User: I have a nanobody designed against protease B inhibitor 2 from Phaffomycetaceae. How does it sit on its target?

Target: MSEKKSFIITLKEDATDPAIEKVKSFIKSIGGEISHEFSLIKGFSAKLPTTHVSSVEGDEAVATIEEDSEVHIQK

Starting design: QVQLVESGGGLVQAGGSLRLSCAASGFTSDDRVAAWYRQAPGKEREWVAAIFIDDGDTKYADSVKGRFTISRDNAKNTVYLQMNSLKPEDTAVYYCYVYDGNDYWGQGTQVTVSA

Predicted starting complex, target first:
């Protein structure tokens, strides 16, 4: 069973709008879903199968990819 | 009307090769991504490989890197999956998938790899 988790994906500063759209289309094509697109930086959150994270991280336009689960850490 | 028709499945021995085809029709733009998925008995459908139709850029699941090659022929509006060094665990129904803002699925073609 493929586990889907939420990730925060940021793009390189020089990523073009077409390159960003291709990353989003690729995420959709591997069973992912875009949750929120950021307005202040190039990036978005997405749910995607954890087994395919490396394929997203390997995209030339992607700067970082981090699991979103740390957002809910309380002290 | 959008249609995706897979072909090329069959029975092959481990270590062998097979080439799948997905003929697409009804699309009006090359701004789409095509992919192959597979579903083995008792398992969820999983992504295998993807190709961007406009520039031919490719992506692969880790389980098939170095063994499978996705390609396209835009003149024939067809996407291929060349499967080499096949293993019994590659046995599955293989589905063509396209995303252009909407999701499109083919009917599937059976690949069986015997030991």
């Amino acid at each position: 069973m493929s586990e889907k988790k939420s990730f925060i994906i940021t793009l390189k500063e020089d990523a073009t709008d077409p390159a960003i759209e291709k990353v989003k289309s690729f995420i959709k094509s591997i069973g992912g879903e875009i949750s929120h697109e950021f307005s202040l930086i190039k990036g978005f959150s997405a749910k995607l199968p954890t087994t395919h994270v490396s394929s997203v991280e390997g995209d030339e336009a992607v700067a970082t990819i981090e699991e979103d689960s740390e957002v809910h850490i309380q002290k | 009307q959008v249609q995706l028709v897979e072909s090329g499945g069959g029975l092959v021995q481990a270590g062998g090769s097979l080439r799948l085809s997905c003929a697409a029709s009804g699309f009006t733009s090359d701004d789409r991504v095509a992919a192959w998925y597979r579903q083995a008995p008792g398992k969820e459908r999983e992504w295998v490989a993807a190709i961007f139709i406009d520039d031919g850029d490719t992506k692969y699941a880790d389980s098939v890197k170095g063994r499978f090659t996705i390609s396209r022929d835009n003149a024939k509006n067809t996407v291929y999956l060349q499967m080499n060094s096949l293993k019994p665990e590659d046995t599955a129904v293989y589905y063509c998938y396209v995303y252009d803002g909407n999701d499109y699925w083919g009917q599937g073609t059976q690949v069986t790899v015997s030991a």

Model: It lies against a mostly helical face. The binder's Trp47, Ala50, Phe52 and Lys59 surround target Phe26, while its Val33, Tyr37 and Tyr97 gather around target Ser29. In CDR2, Asp54 and Asp55 form salt bridges with target Lys22, and Lys59 forms one with target Asp59. In CDR3, Tyr99 rests on target Ser25 and Lys28.

Numbering runs sequentially along each chain and follows no antibody scheme. All structures and outcomes here are model predictions, so experiments might show something different.

User: How do you rate Y99F with D103L as a change to the binder?

Model: Harmful, most likely. In CDR3, Tyr99 loses its hydroxyl, and Asp103, which grazes target Lys28, loses its charge. The mutant cannot be placed reliably, and neither swap can be blamed alone. The starting design remains the template, the best design so far.

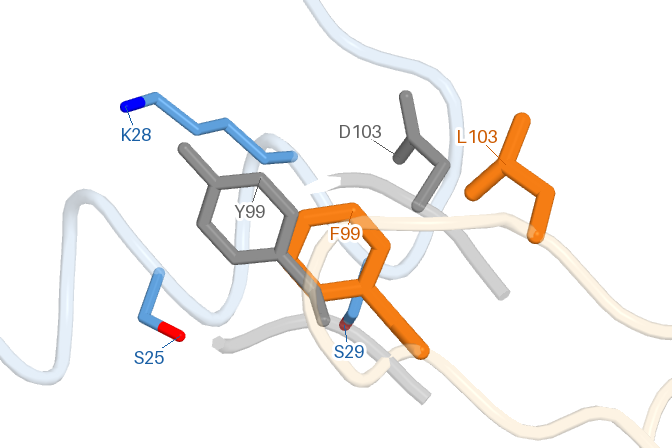
Y99F and D103L are shown by target Ser25, Lys28 and Ser29, with old side chains gray, new ones orange and target residues blue. In every panel, a dashed line is a polar contact in that particular model; some don't hold up in repeat predictions, and the text doesn't count them.

User: If the binder carried Y99L, would binding get stronger?

Model: Yes, it is predicted to. Leu99 keeps the contact with target Lys28 and trades Ser25 for Ser29, so a smaller nonpolar side chain may fit this stretch of helix better. Binder Asp57 also replaces Asp54 in bridging to target Lys22. This mutant becomes the template.

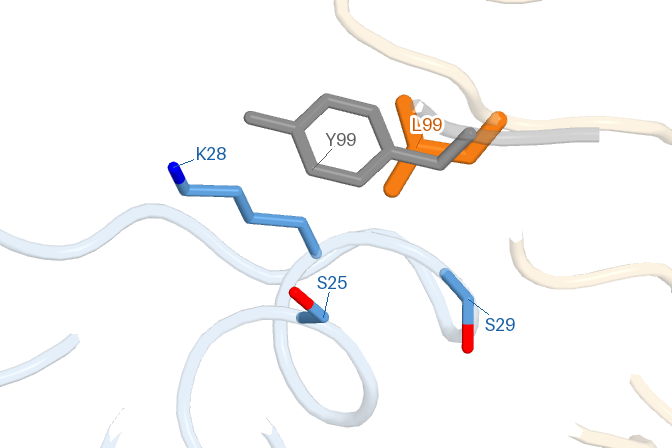
Y99L appears beside target Ser25, Lys28 and Ser29.

User: Would F52R with Y97H strengthen the grip?

Model: No, the predicted grip is far weaker. Phe52 lies against target Lys22 and Phe26, and Tyr97 against target Ser29, but the mutant finds no dependable position. Arginine may be repelled by that lysine, though the histidine could also contribute.

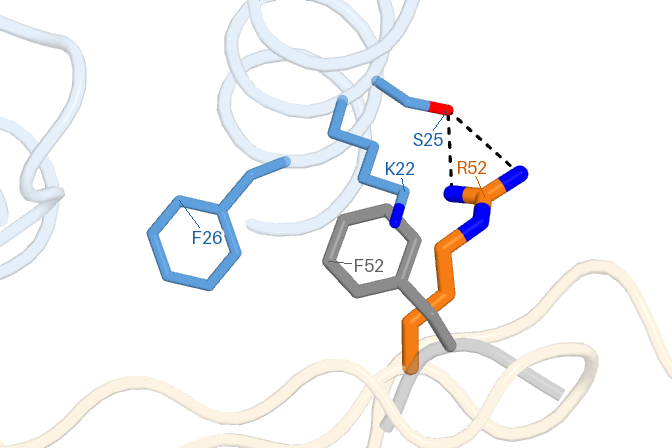
F52R is drawn with target Lys22, Ser25 and Phe26.

User: Is it true that K59R with Y97S would leave binding unaffected?

Model: No, binding is expected to drop. Arg59 keeps the salt bridge to target Asp59 but leaves Phe26, and Ser97 makes no lasting contact. The binder shifts, losing Tyr37's contacts with target Ile30 and Gly31 and Tyr60's backbone hydrogen bond to target Ser55.

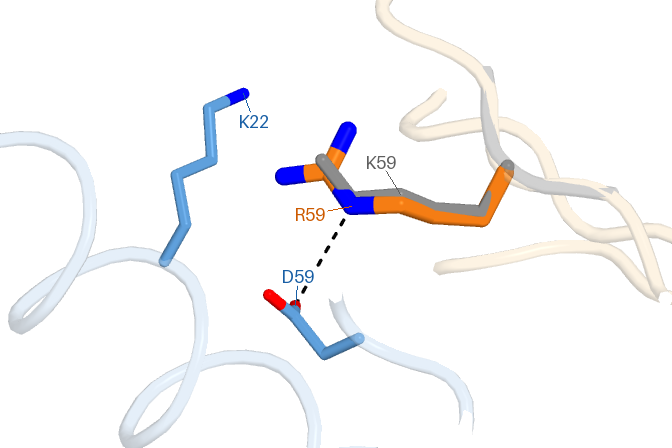
K59R is shown near target Lys22 and Asp59, with the old binder laid onto the new pose.

User: How do you rate L99Y with N102D?

Model: Probably harmful. The restored tyrosine returns to target Ser25 and Lys28, giving up Ser29, while binder position 102 has no stable contact before or after. That agrees with the earlier preference for leucine, although the added charge may matter too.

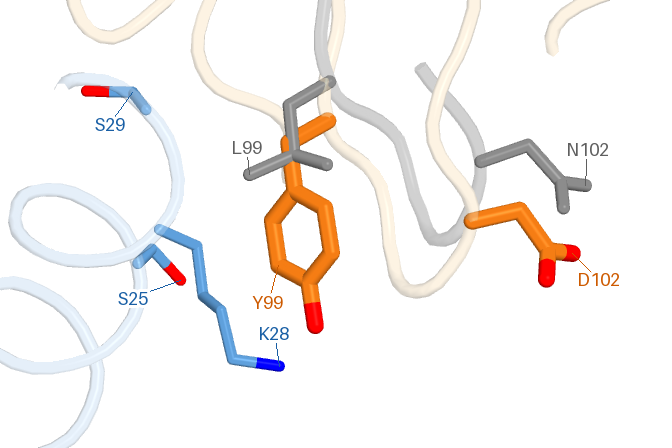
L99Y and N102D appear with target Ser25, Lys28 and Ser29.

User: If the binder carried F52L and D57H, would it bind more strongly?

Model: No, predicted binding weakens greatly. The swaps remove both a ring resting on target Lys22 and Phe26 and an acid paired with that lysine. No trustworthy arrangement emerges, and either loss could be responsible.

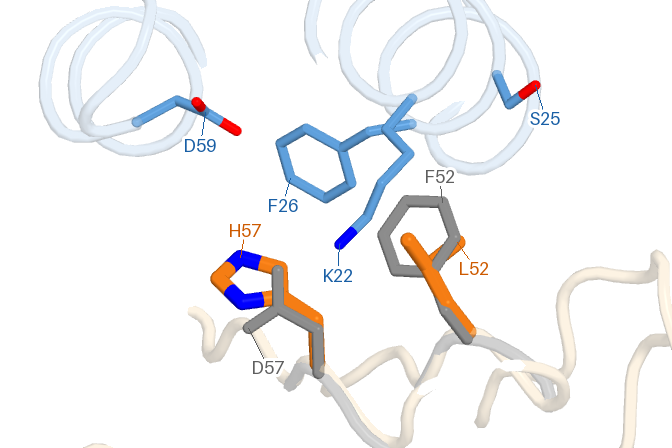
F52L and D57H are overlaid on the template's pose by target Lys22, Ser25, Phe26 and Asp59.

User: Would K59G tighten the binder's hold?

Model: No, the modelled hold is much weaker, with no clear placement. Binder Lys59 lays its hydrocarbon stem on target Phe26 and pairs its charge with target Asp59. Glycine can do neither and may also loosen the backbone.

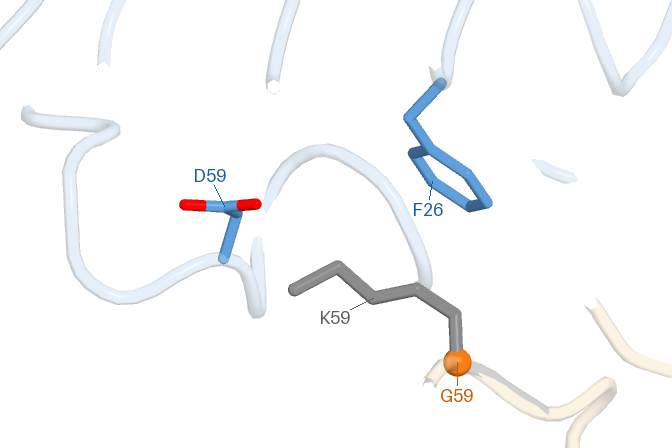
K59G is overlaid on the template's pose near target Phe26 and Asp59.

User: Would L99K leave binding unaffected?

Model: No, computed binding drops steeply, and the binder's position becomes uncertain. Leu99 touches target Lys28 and Ser29, so lysine here would plausibly bring two positive charges together.

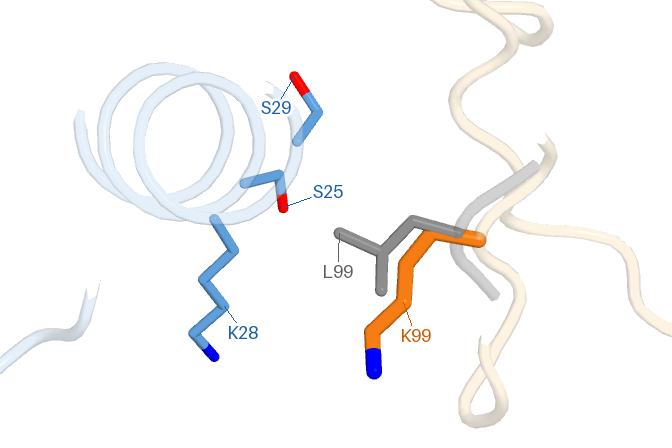
L99K is superimposed on the template's pose beside target Ser25, Lys28 and Ser29.

User: How would you rate K59Y with Y97E?

Model: Very harmful, most likely. The first swap removes the charge that pairs with target Asp59, and the second replaces a ring on target Ser29 with an acid. The mutant has no reliable placement, but the pair cannot show whether Tyr59 alone is tolerated.

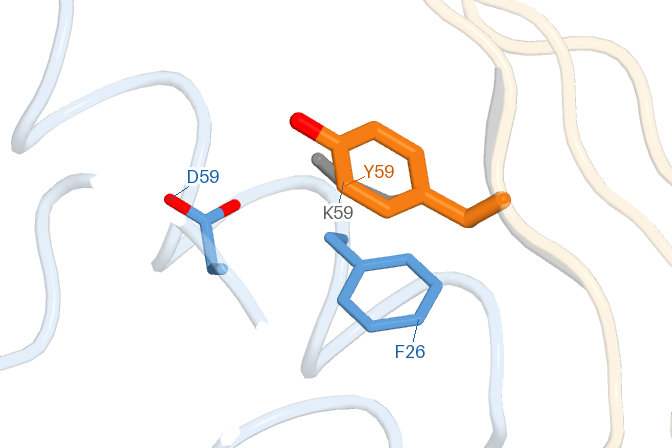
K59Y is laid onto the template's pose with target Phe26 and Asp59.

User: With F52L alone, would binding get stronger?

Model: No, it is predicted to weaken sharply, with no settled pose even though binder Asp57 remains. Leucine is hydrophobic but apparently cannot replace a flat ring against target Lys22 and Phe26.

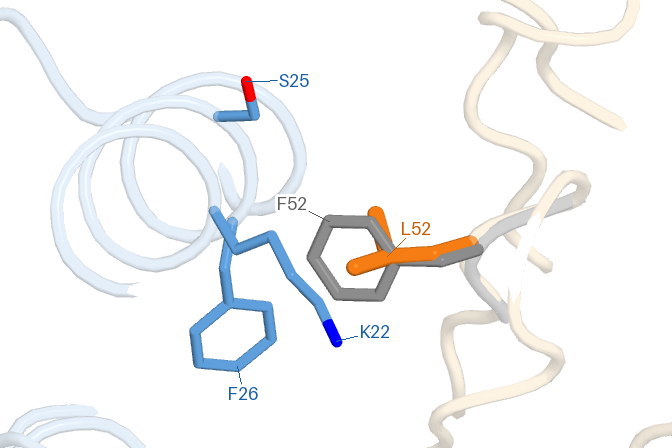
F52L is overlaid on the template's pose by target Lys22, Ser25 and Phe26.

User: Would F52T strengthen the grip?

Model: No, the expected grip is far weaker, again without a convincing pose. Threonine is short and polar, and probably covers little of the surface that target Lys22 and Phe26 offer the ring.

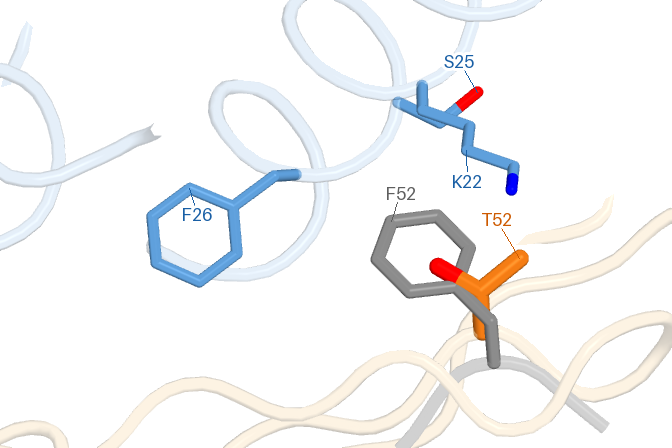
F52T appears beside target Lys22, Ser25 and Phe26.

User: Is it true that F52I with Y97H would make no difference?

Model: No, predicted binding falls a long way, and the mutant cannot be positioned with confidence. Losing the ring on target Lys22 and Phe26 could be enough, judging from leucine and threonine, so histidine's effect by target Ser29 stays unknown.

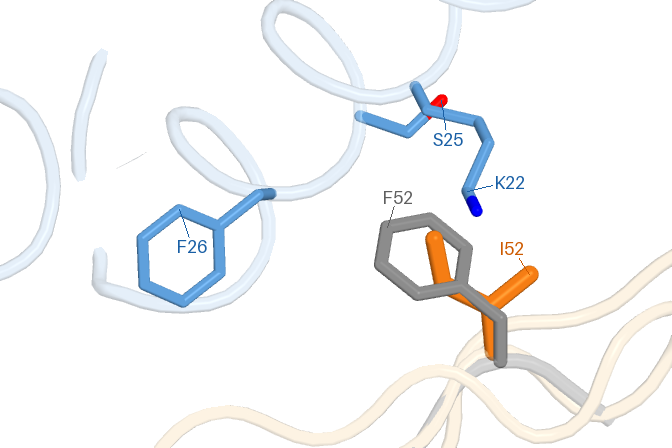
F52I is superimposed on the template's pose near target Lys22, Ser25 and Phe26.

User: How do you rate F52W with K59W?

Model: Beneficial, most likely. Trp52 stays on target Lys22 and trades Phe26 for Ser25. Binder Trp59 covers target Lys22 and Phe26, and a hydrogen bond to target Asp59 replaces the salt bridge. The broad rings seem to outweigh binder Tyr37's lost contacts with target Ile30 and Gly31, though neither swap earns the credit alone. Both join Leu99 in the template.

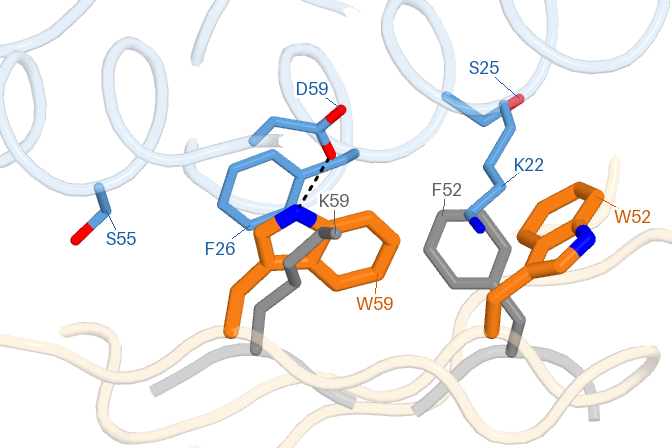
F52W and K59W are drawn among target Lys22, Ser25, Phe26, Ser55 and Asp59.

User: If the binder carried V33I, would binding improve?

Model: No, it is predicted to weaken. Val33 in CDR1 touches target Ser25 and Ser29, whereas isoleucine touches Phe26 and Ser29. Binder Trp52 also loses target Ser25, suggesting that the extra carbon crowds a snug spot.

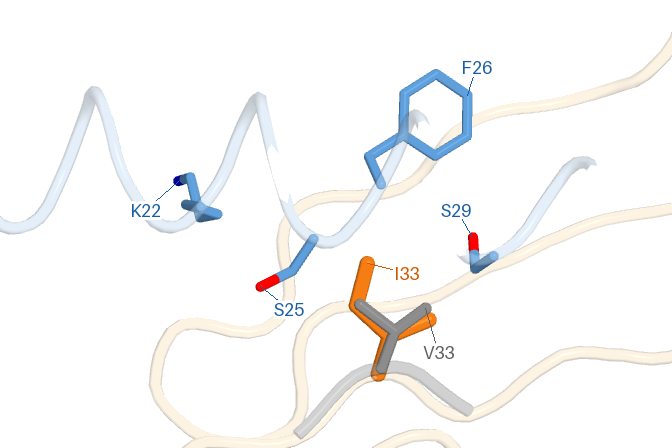
V33I is shown with target Lys22, Ser25, Phe26 and Ser29.

User: Would L99I give a firmer grip?

Model: No, the computed grip is much weaker. Isoleucine touches target Lys28 and Ser29 as leucine does, while binder Trp52 loses target Ser25. Branching nearer the backbone may fit poorly, but the contacts don't explain so large a drop.

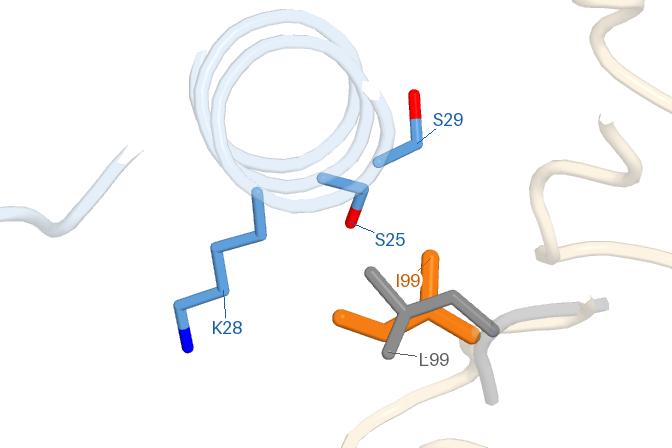
L99I appears next to target Ser25, Lys28 and Ser29.

User: Would V33D with D57N leave binding as it is?

Model: No, a large drop is predicted, with no dependable pose. Asp33 puts a charge where valine nestles against target Ser25 and Ser29, and burying it is probably costly. Asn57 also lacks the charge that paired with target Lys22, and the two effects can't be separated.

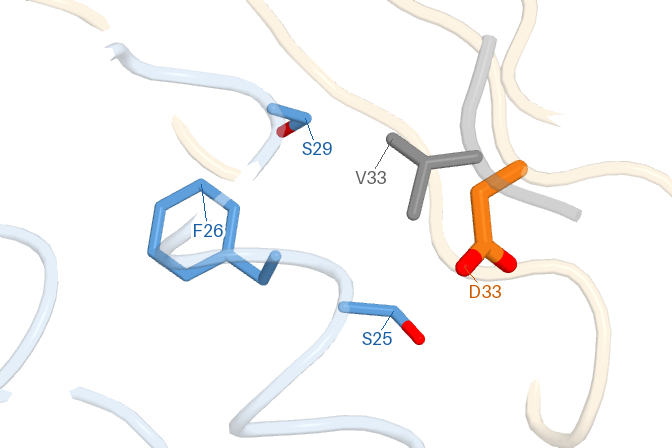
V33D is laid onto the template's pose by target Ser25, Phe26 and Ser29.

User: What is your rating of D55S with Y97W?

Model: Most likely very harmful. Ser55 cannot keep the salt bridge to target Lys22, and Trp97 may be too bulky against target Ser29. With no credible placement for the mutant, either explanation is tentative.

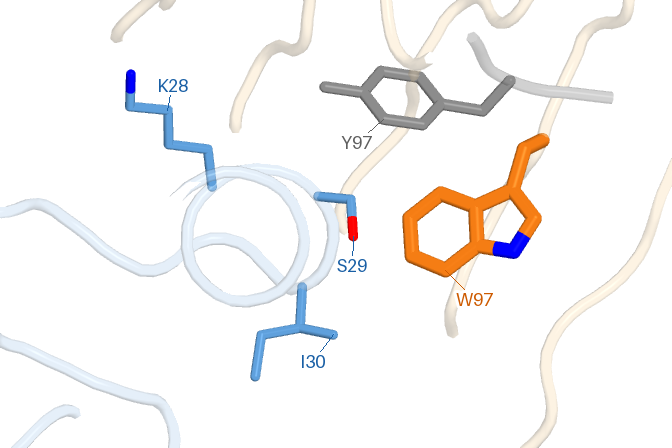
Y97W is drawn near target Lys28, Ser29 and Ile30.

User: If the binder carried A50T, would binding get stronger?

Model: No, modelled binding weakens instead. Thr50 keeps alanine's contact with target Phe26 and adds a hydrogen bond to Ser29. Binder Tyr37 regains its bond to the backbone of target Gly31, but Leu99 loses target Ser29. The extra hydrogen bonds may not repay the disturbed packing.

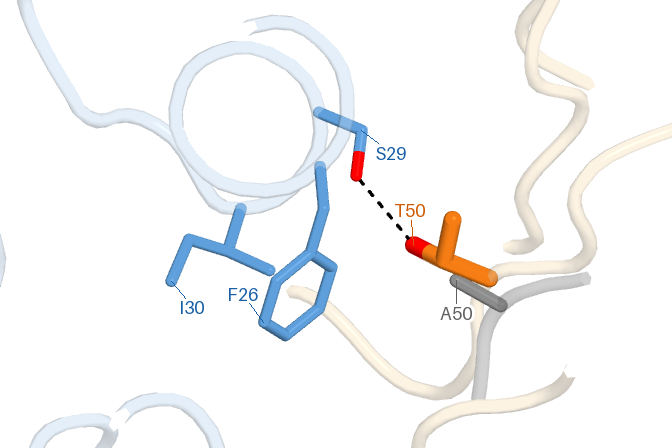
A50T is shown beside target Phe26, Ser29 and Ile30.

User: Would D57T strengthen the grip?

Model: Yes, it strengthens predicted binding. Thr57 still rests against target Lys22, with a hydrogen bond replacing aspartate's salt bridge. Binder Asp55 already pairs with that lysine, so a neutral partner may be easier to bury beside the tryptophans. The template takes this swap.

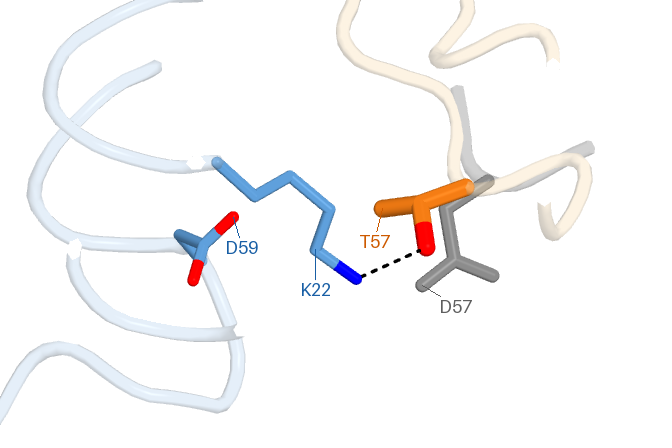
D57T appears with target Lys22 and Asp59.

User: Which design comes out best overall?

Model: The one carrying F52W, D57T, K59W and Y99L. It is predicted to bind far better than the starting design, and its interface is modelled with confidence.

Final design: QVQLVESGGGLVQAGGSLRLSCAASGFTSDDRVAAWYRQAPGKEREWVAAIWIDDGTTWYADSVKGRFTISRDNAKNTVYLQMNSLKPEDTAVYYCYVLDGNDYWGQGTQVTVSA

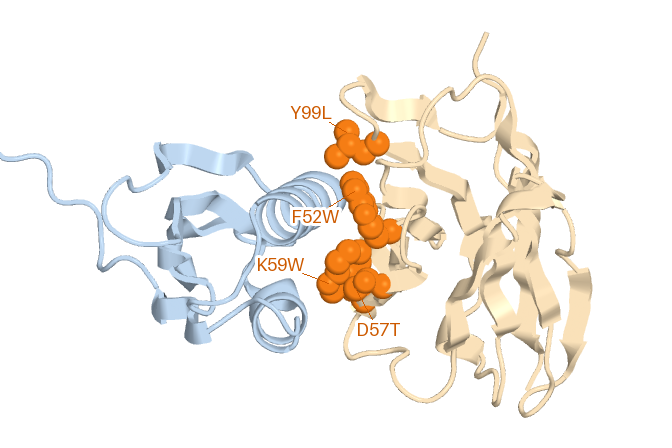
The whole final complex shows the target in pale blue and the binder in pale orange, with side chains that differ from the start as orange spheres.

User: What does this target want from a binder?

Model: The predictions favor broad cover over target Lys22 and Phe26. That means an aromatic ring at binder position 52, with tryptophans at both 52 and 59 the best combination tried, and Trp59 also hydrogen bonding to target Asp59. Around target Lys22, they favor neutral Thr57 alongside the salt bridge from Asp55.

Along target Ser25 to Ser29, fit appears tight, favoring the binder's compact Val33, small Ala50 and nonpolar Leu99. The binder's Tyr97 also rests here, and every mutant replacing it fares worse, though always with a second swap. Framework residues Tyr37, Glu44, Trp47, Tyr60 and Asp62 complete the interface but are untested.

The predictions argue against a nonaromatic residue at binder position 52, glycine at 59, extra bulk at 33 or 50, and lysine or isoleucine at 99.